Scientist: How does this 69-residue minibinder sit on its target, a PpiC domain-containing protein?

Starting design: SEAKRYLAEAWRLKKQGASKREVRRVFEKFLNAAKREAGPDYVMDFIANLSPKQQEAVYKLAHFLGFIQ

Target: MRRIDRRNNPRKAHVRHILVANKPQAREILELIQNSKKPLKEFKKLAKKYSNCPSGSKKGDLGDFIEGQMALDFEKAVWEMEPESTPAKFVKTQFGYHIIWVHSKSALNS

Predicted starting complex, target first:
């Protein structure tokens, strides 16, 4: 007999990301954002210029995603980040290195 | 290399209008071959050492198949 798997209050977040294949490039992009006087504006510019994802044409904007829709290491980083803060690190997935900006998080199951 | 052959095959199938299922099967063979050639935790390093054209193919295929957004 199979138990019903119920997720009554999944987390969601509004995020942007930049995906690049090359670690030195990811480090340089991260440092440019961290050293900018307007980190979000710099993030948006670099996403459009360098991201390997289609979302790069939207300045990295993924809109809202619901928990379970992205790679686990990506989502783990999102849930650990302070909204609207300059990213401190990049995140590795099988497709490369993500630099993530979290705009908001909601619907935490607590 | 074996991984590069699978990547080229997956790209050709996509360009020829093959089904998502057929393209995914070959793209997953690419990922598995990359794991064997570079090590299971080093697929992104394999991708980083591809030519720009080959990298573009990887990311377009990954997006087409729903691995990335």
């Amino acid at each position: 007999m199979r138990r019903i798997d119920r997720r009554n209050n999944p987390r969601k977040a509004h995020v942007r990301h930049i995906l690049v294949a090359n670690k030195p490039q990811a480090r340089e992009i991260l440092e440019l954002i961290q050293n900018s006087k307007k980190p979000l504006k710099e993030f948006k510019k670099l996403a459009k210029k360098y991201s390997n994802c289609p979302s790069g044409s939207k300045k990295g904007d993924l809109g809202d995603f619901i928990e379970g829709q992205m790679a686990l290491d990506f989502e783990k980083a999102v849930w650990e980040m302070e909204p609207e803060s300059t990213p401190a690190k990049f995140v590795k997935t099988q497709f490369g290195y993500h630099i993530i900006w979290v705009h908001s998080k909601s619907a935490l199951n607590s | 290399s074996e991984a590069k052959r699978y990547l080229a095959e997956a790209w050709r199938l996509k360009k020829q209008g093959a089904s998502k299922r057929e393209v995914r099967r070959v793209f997953e063979k690419f990922l598995n071959a990359a794991k064997r050639e570079a090590g299971p935790d080093y697929v992104m390093d394999f991708i980083a050492n591809l030519s720009p054209k080959q990298q573009e193919a990887v990311y377009k295929l990954a997006h087409f198949l729903g691995f990335i957004q």

Colleague: Its second, third and fourth helices and its tail surround F95, on a target loop, using F27, L31, I47, V58, Y59, A62, F67 and I68. To one side, binder M44 meets target K92, G96 and Y97; to the other, binder Q69 hydrogen-bonds to target S55. All structures here are modelled, and the effects on binding are computed from them rather than measured.

Scientist: What does H63E do in the binder's fourth helix?

Colleague: Predicted binding is weaker. The histidine rests against target P54, and glutamate swaps that ring for a negative charge. The mutant cannot be placed reliably, so no new contacts explain the result.

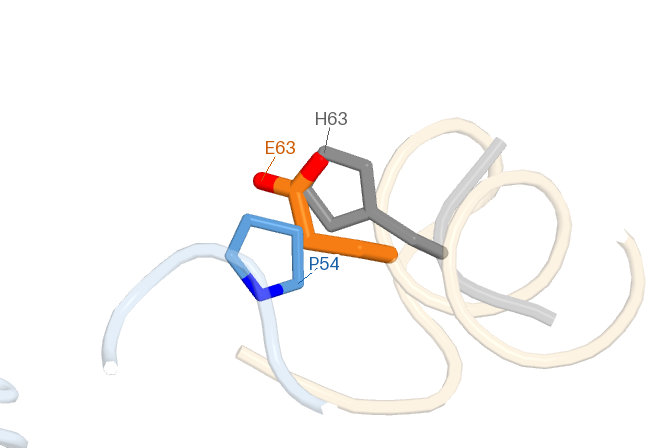
H63E near target P54, with the old side chain gray, the new one orange and the target blue. The close-ups each come from a single predicted structure, whose polar contacts are dashed; only those that persist from model to model count as bonds in the text.

Scientist: And M44V, in the third helix?

Colleague: It strengthens predicted binding and becomes the parent, the design that further replacements build on. Valine keeps the contacts with target K92, G96 and Y97 and the backbone hydrogen bond to Q94. Binder D41 gains a backbone hydrogen bond to target K92, so this stretch may settle better against the loop.

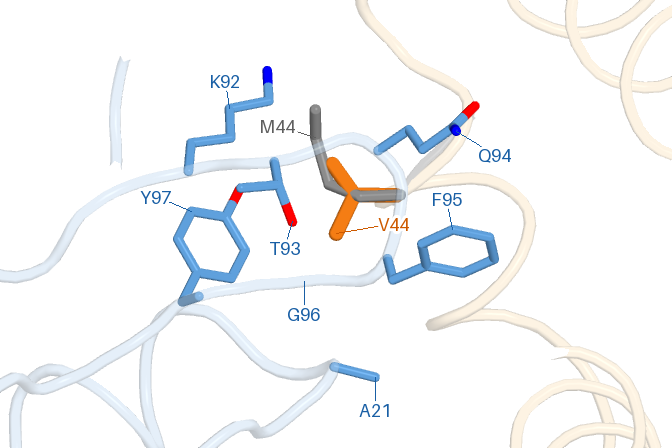
M44V with target K92, Q94, G96 and Y97.

Scientist: What about F27M, in the second helix?

Colleague: Predicted binding is about the same, and the parent stays. Methionine only grazes target F95, where phenylalanine lies against it, which suggests that this particular contact can loosen at little cost.

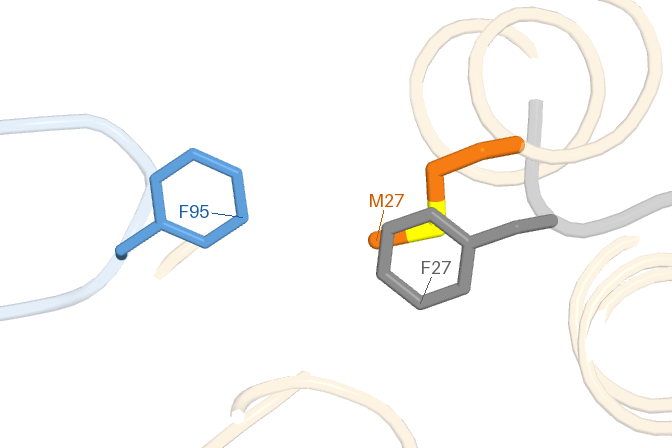
F27M beside target F95.

Scientist: Suppose A62Q and H63V come together in the fourth helix.

Colleague: Predicted binding is far weaker. In the parent, these positions touch target F95 and P54 respectively, but the mutant has no dependable placement. Glutamine may be too large for alanine's space, though neither replacement can be singled out.

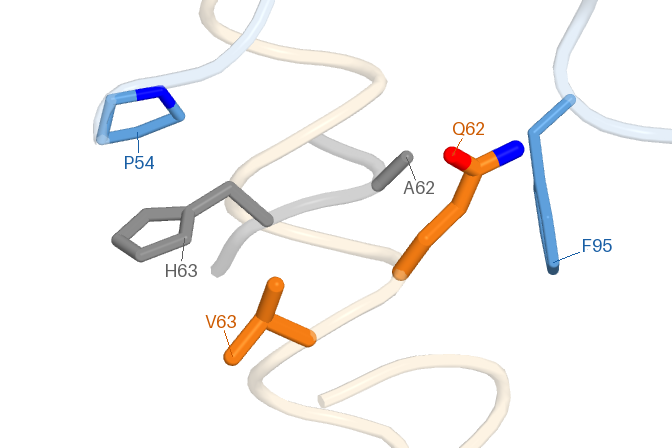
A62Q and H63V with target P54 and F95.

Scientist: How about F27W, with F67V in the tail?

Colleague: The pair weakens predicted binding. Both positions still touch target F95, but binder L31 and V58 lose it, and binder D41 loses its bond to target K92. Enlarging one side chain while shrinking another may distort the pocket around the ring.

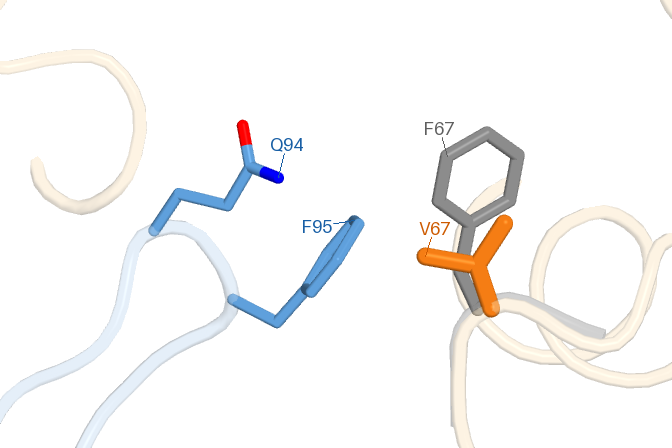
F67V near target Q94 and F95.

Scientist: What happens with Y59L, in the fourth helix?

Colleague: Binding is predicted to be much weaker. Tyrosine spans target L19, N52 and F95 and hydrogen-bonds to the F95 backbone; leucine retains only N52. Binder I47 also loses target F95. The position probably needs both the ring's reach and its hydroxyl.

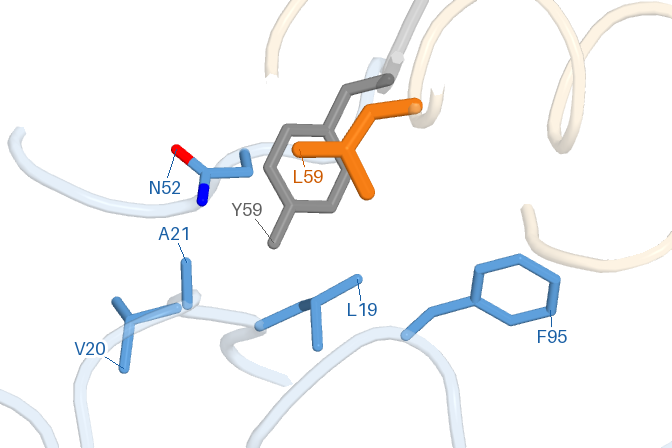
Y59L with target L19, N52 and F95.

Scientist: And V43Q in the third helix, together with H63W and F67M?

Colleague: Predicted binding is stronger, and all three carry forward. Position 43 goes from brushing target Q94 to having no consistent contact. Tryptophan keeps target P54 and methionine keeps target F95, while binder V58 loses it. A broader ring against proline or a flexible chain beside phenylalanine could help, but the contacts don't identify the cause.

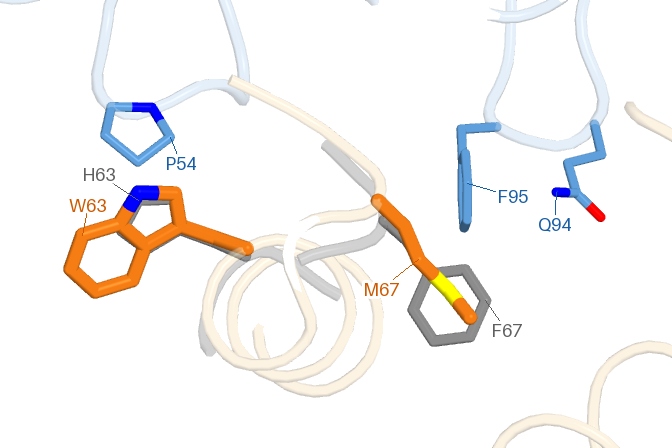
F67M and H63W with target P54, Q94 and F95.

Scientist: What do F27L, V44Q and M67W do to that parent?

Colleague: They give weaker predicted binding. Leucine no longer holds target F95, although tryptophan at 67 does. Glutamine keeps target K92 and Y97 but loses valine's contact with Q94. Thinner packing on the loop is a plausible cause, though the three effects can't be separated.

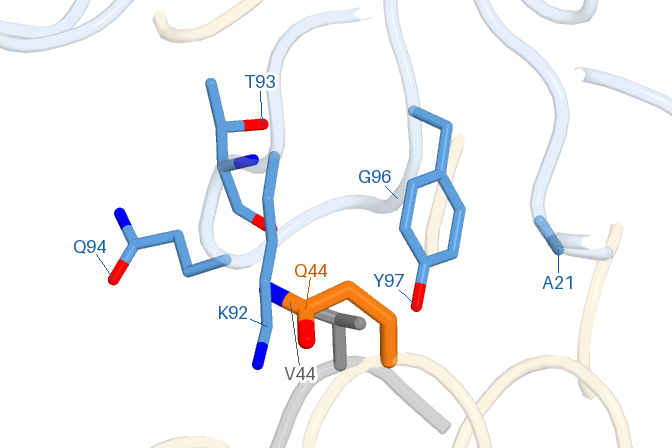
V44Q with target K92, Q94 and Y97.

Scientist: And V44H alone?

Colleague: Predicted binding is essentially unchanged, so valine stays. Histidine keeps target K92 and Y97, gives up packing against Q94 and adds a hydrogen bond to Y97. The gain and loss may cancel.

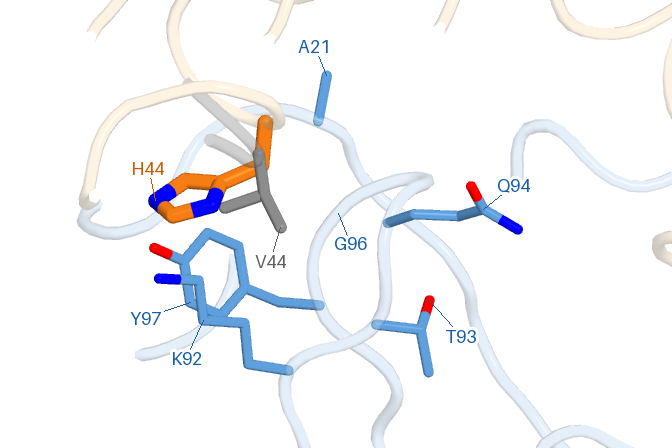
V44H with target K92, Q94 and Y97.

Scientist: What about A48M in the third helix and Q55E in the fourth?

Colleague: That mutant has far weaker predicted binding. Alanine fits against target A21, whereas methionine meets target N22 instead. Position 55 hardly reaches target A21 in either form. Crowding at 48 seems likely, though the new charge could also matter.

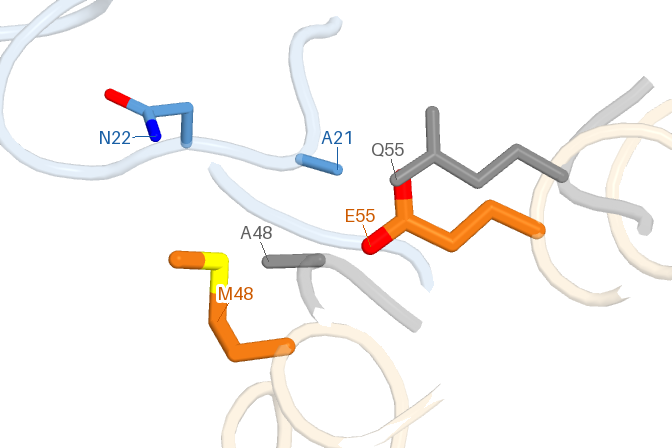
A48M and Q55E near target A21 and N22.

Scientist: How do V44P and W63E fare together?

Colleague: Predicted binding gets stronger, making this the parent. Proline keeps target K92 and Y97 and trades Q94 for G96; its rigid ring may suit this spot near the start of the helix. Glutamate still touches target P54. Binder I68 now reaches that proline too, while losing target L19.

Scientist: Yet glutamate at 63 weakens predicted binding in the starting design.

Colleague: Yes, so its effect may depend on the surrounding replacements, or proline may outweigh a cost. This pair can't distinguish the two.

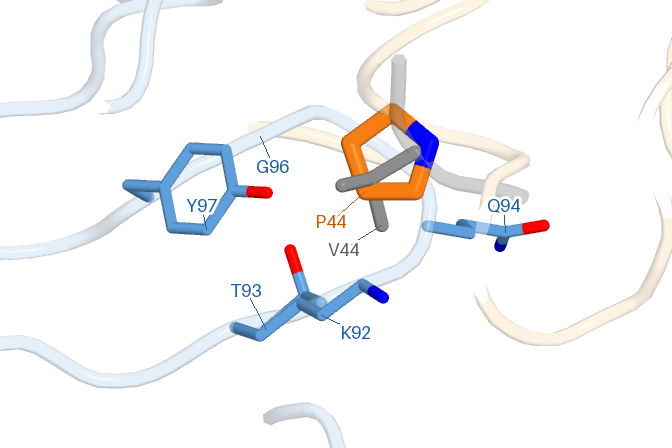
V44P with target K92, G96 and Y97.

Scientist: What does A48L do?

Colleague: It makes predicted binding much weaker. Leucine touches target N22 as well as A21, but binder Y59 loses its own contact with target A21. As with methionine, the extra bulk probably holds the surfaces apart, and here the replacement acts alone.

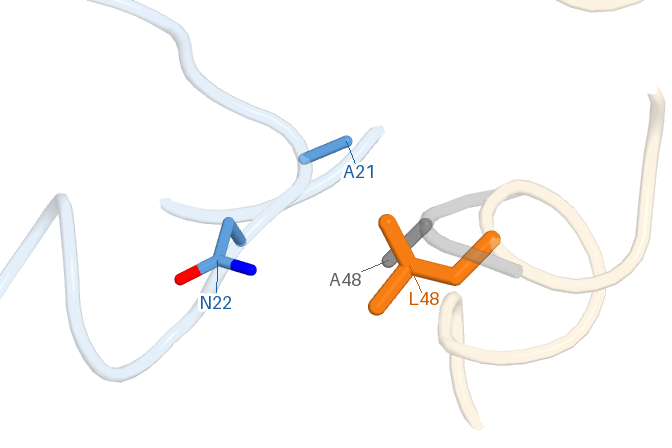
A48L beside target A21 and N22.

Scientist: And L31N in the second helix, with D41E and I68L in loops?

Colleague: Predicted binding is far weaker. Position 31 trades hydrophobic contact with target F95 for a hydrogen bond to Q94, and position 41 loses target K92. Leucine at 68 keeps target C53 and F95 but not P54, and binder Q69 loses its bonds to target S55. Despite new contacts elsewhere, both pocket and tail appear disturbed.

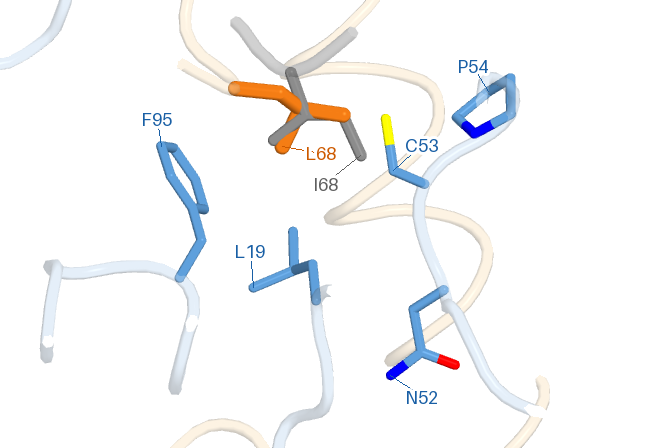
I68L with target C53, P54 and F95.

Scientist: What if D41G accompanies A62G?

Colleague: Weaker binding is predicted. Position 41 loses its bond to target K92, position 62 now only skims target F95, and binder P44 slips off target K92 and G96. A new salt bridge from binder D45 to target K92 apparently doesn't compensate. The glycines may loosen both loop and helix.

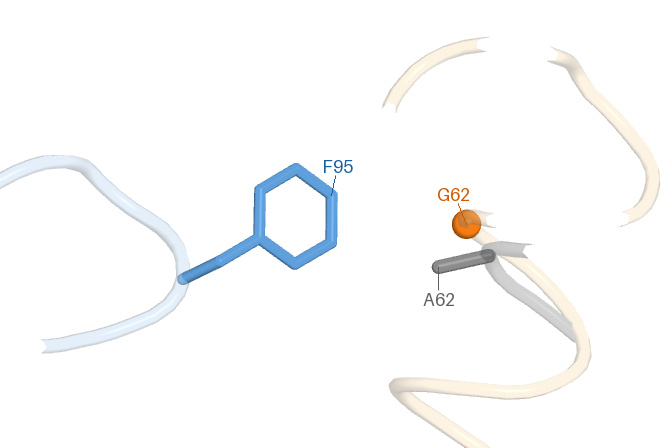
A62G beside target F95.

Scientist: How about L31A, Q43T and M67R?

Colleague: Together they weaken predicted binding. Alanine falls short of target F95, which leucine reaches. Threonine makes fuller contact with target Q94, and arginine hydrogen-bonds to it while still touching F95. These polar additions may not repay the lost hydrophobic cover.

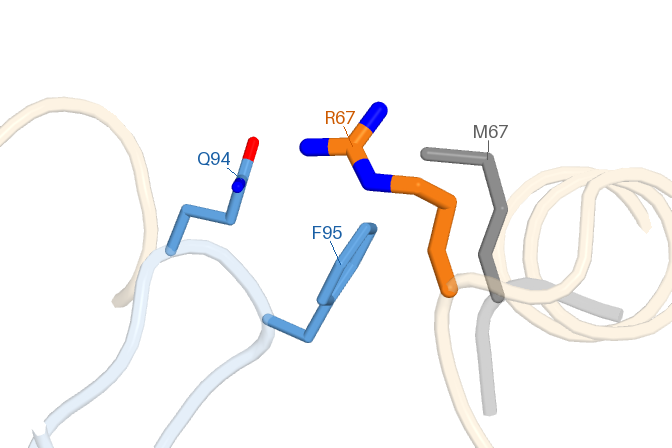
M67R with target Q94 and F95.

Scientist: And I47S, in the third helix?

Colleague: Predicted binding is weaker than the parent's. Isoleucine lies against target F95, whereas serine turns to target N22 and hydrogen-bonds there. Binder F46 picks up target F95, but binder P44 loses target K92 and G96, and binder D45 loses its bond to target Y97. The helix seems to shift without its hydrophobic anchor.

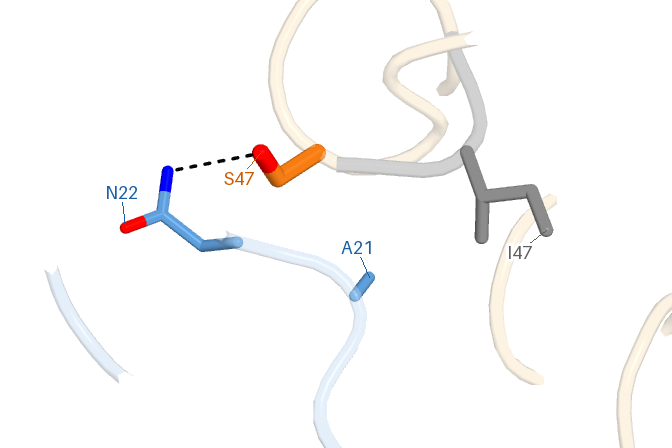
I47S near target A21 and N22, with the old binder laid onto the new pose.

Scientist: Which design comes out best overall?

Colleague: The one carrying V43Q, M44P, H63E and F67M. Its modelled interface is confident, and its predicted binding is far stronger than the starting design's.

Final design: SEAKRYLAEAWRLKKQGASKREVRRVFEKFLNAAKREAGPDYQPDFIANLSPKQQEAVYKLAEFLGMIQ

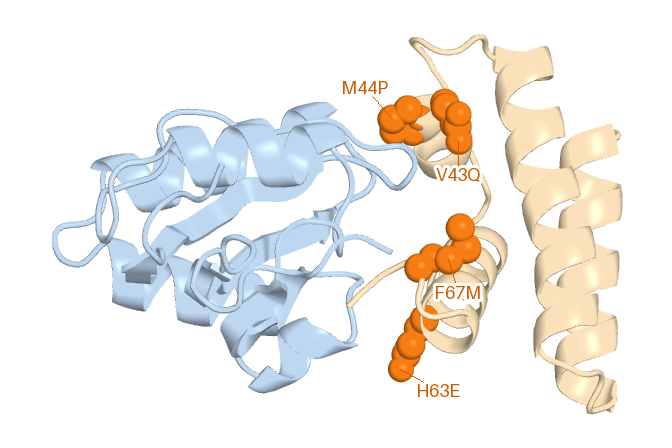
The final complex, with the target pale blue, the binder pale orange and side chains that differ from the start as orange spheres.

Scientist: So what does this target want from a binder?

Colleague: The predictions favor a hydrophobic pocket around target F95, formed by binder L31, I47, M67 and I68, with phenylalanine or methionine at 27. They favor tyrosine at 59, for its packing and hydrogen bond, and small alanine at 48 and probably 62. Beside the pocket, binder position 44 takes valine or histidine against target K92 and Y97, or proline in the best combination, where glutamate at 63 faces target P54. The tail's bonds to target S55 look worth keeping. The predictions argue against bulk at 48, removing the tyrosine, and trading the pocket's hydrophobic lining for polar contacts at its rim.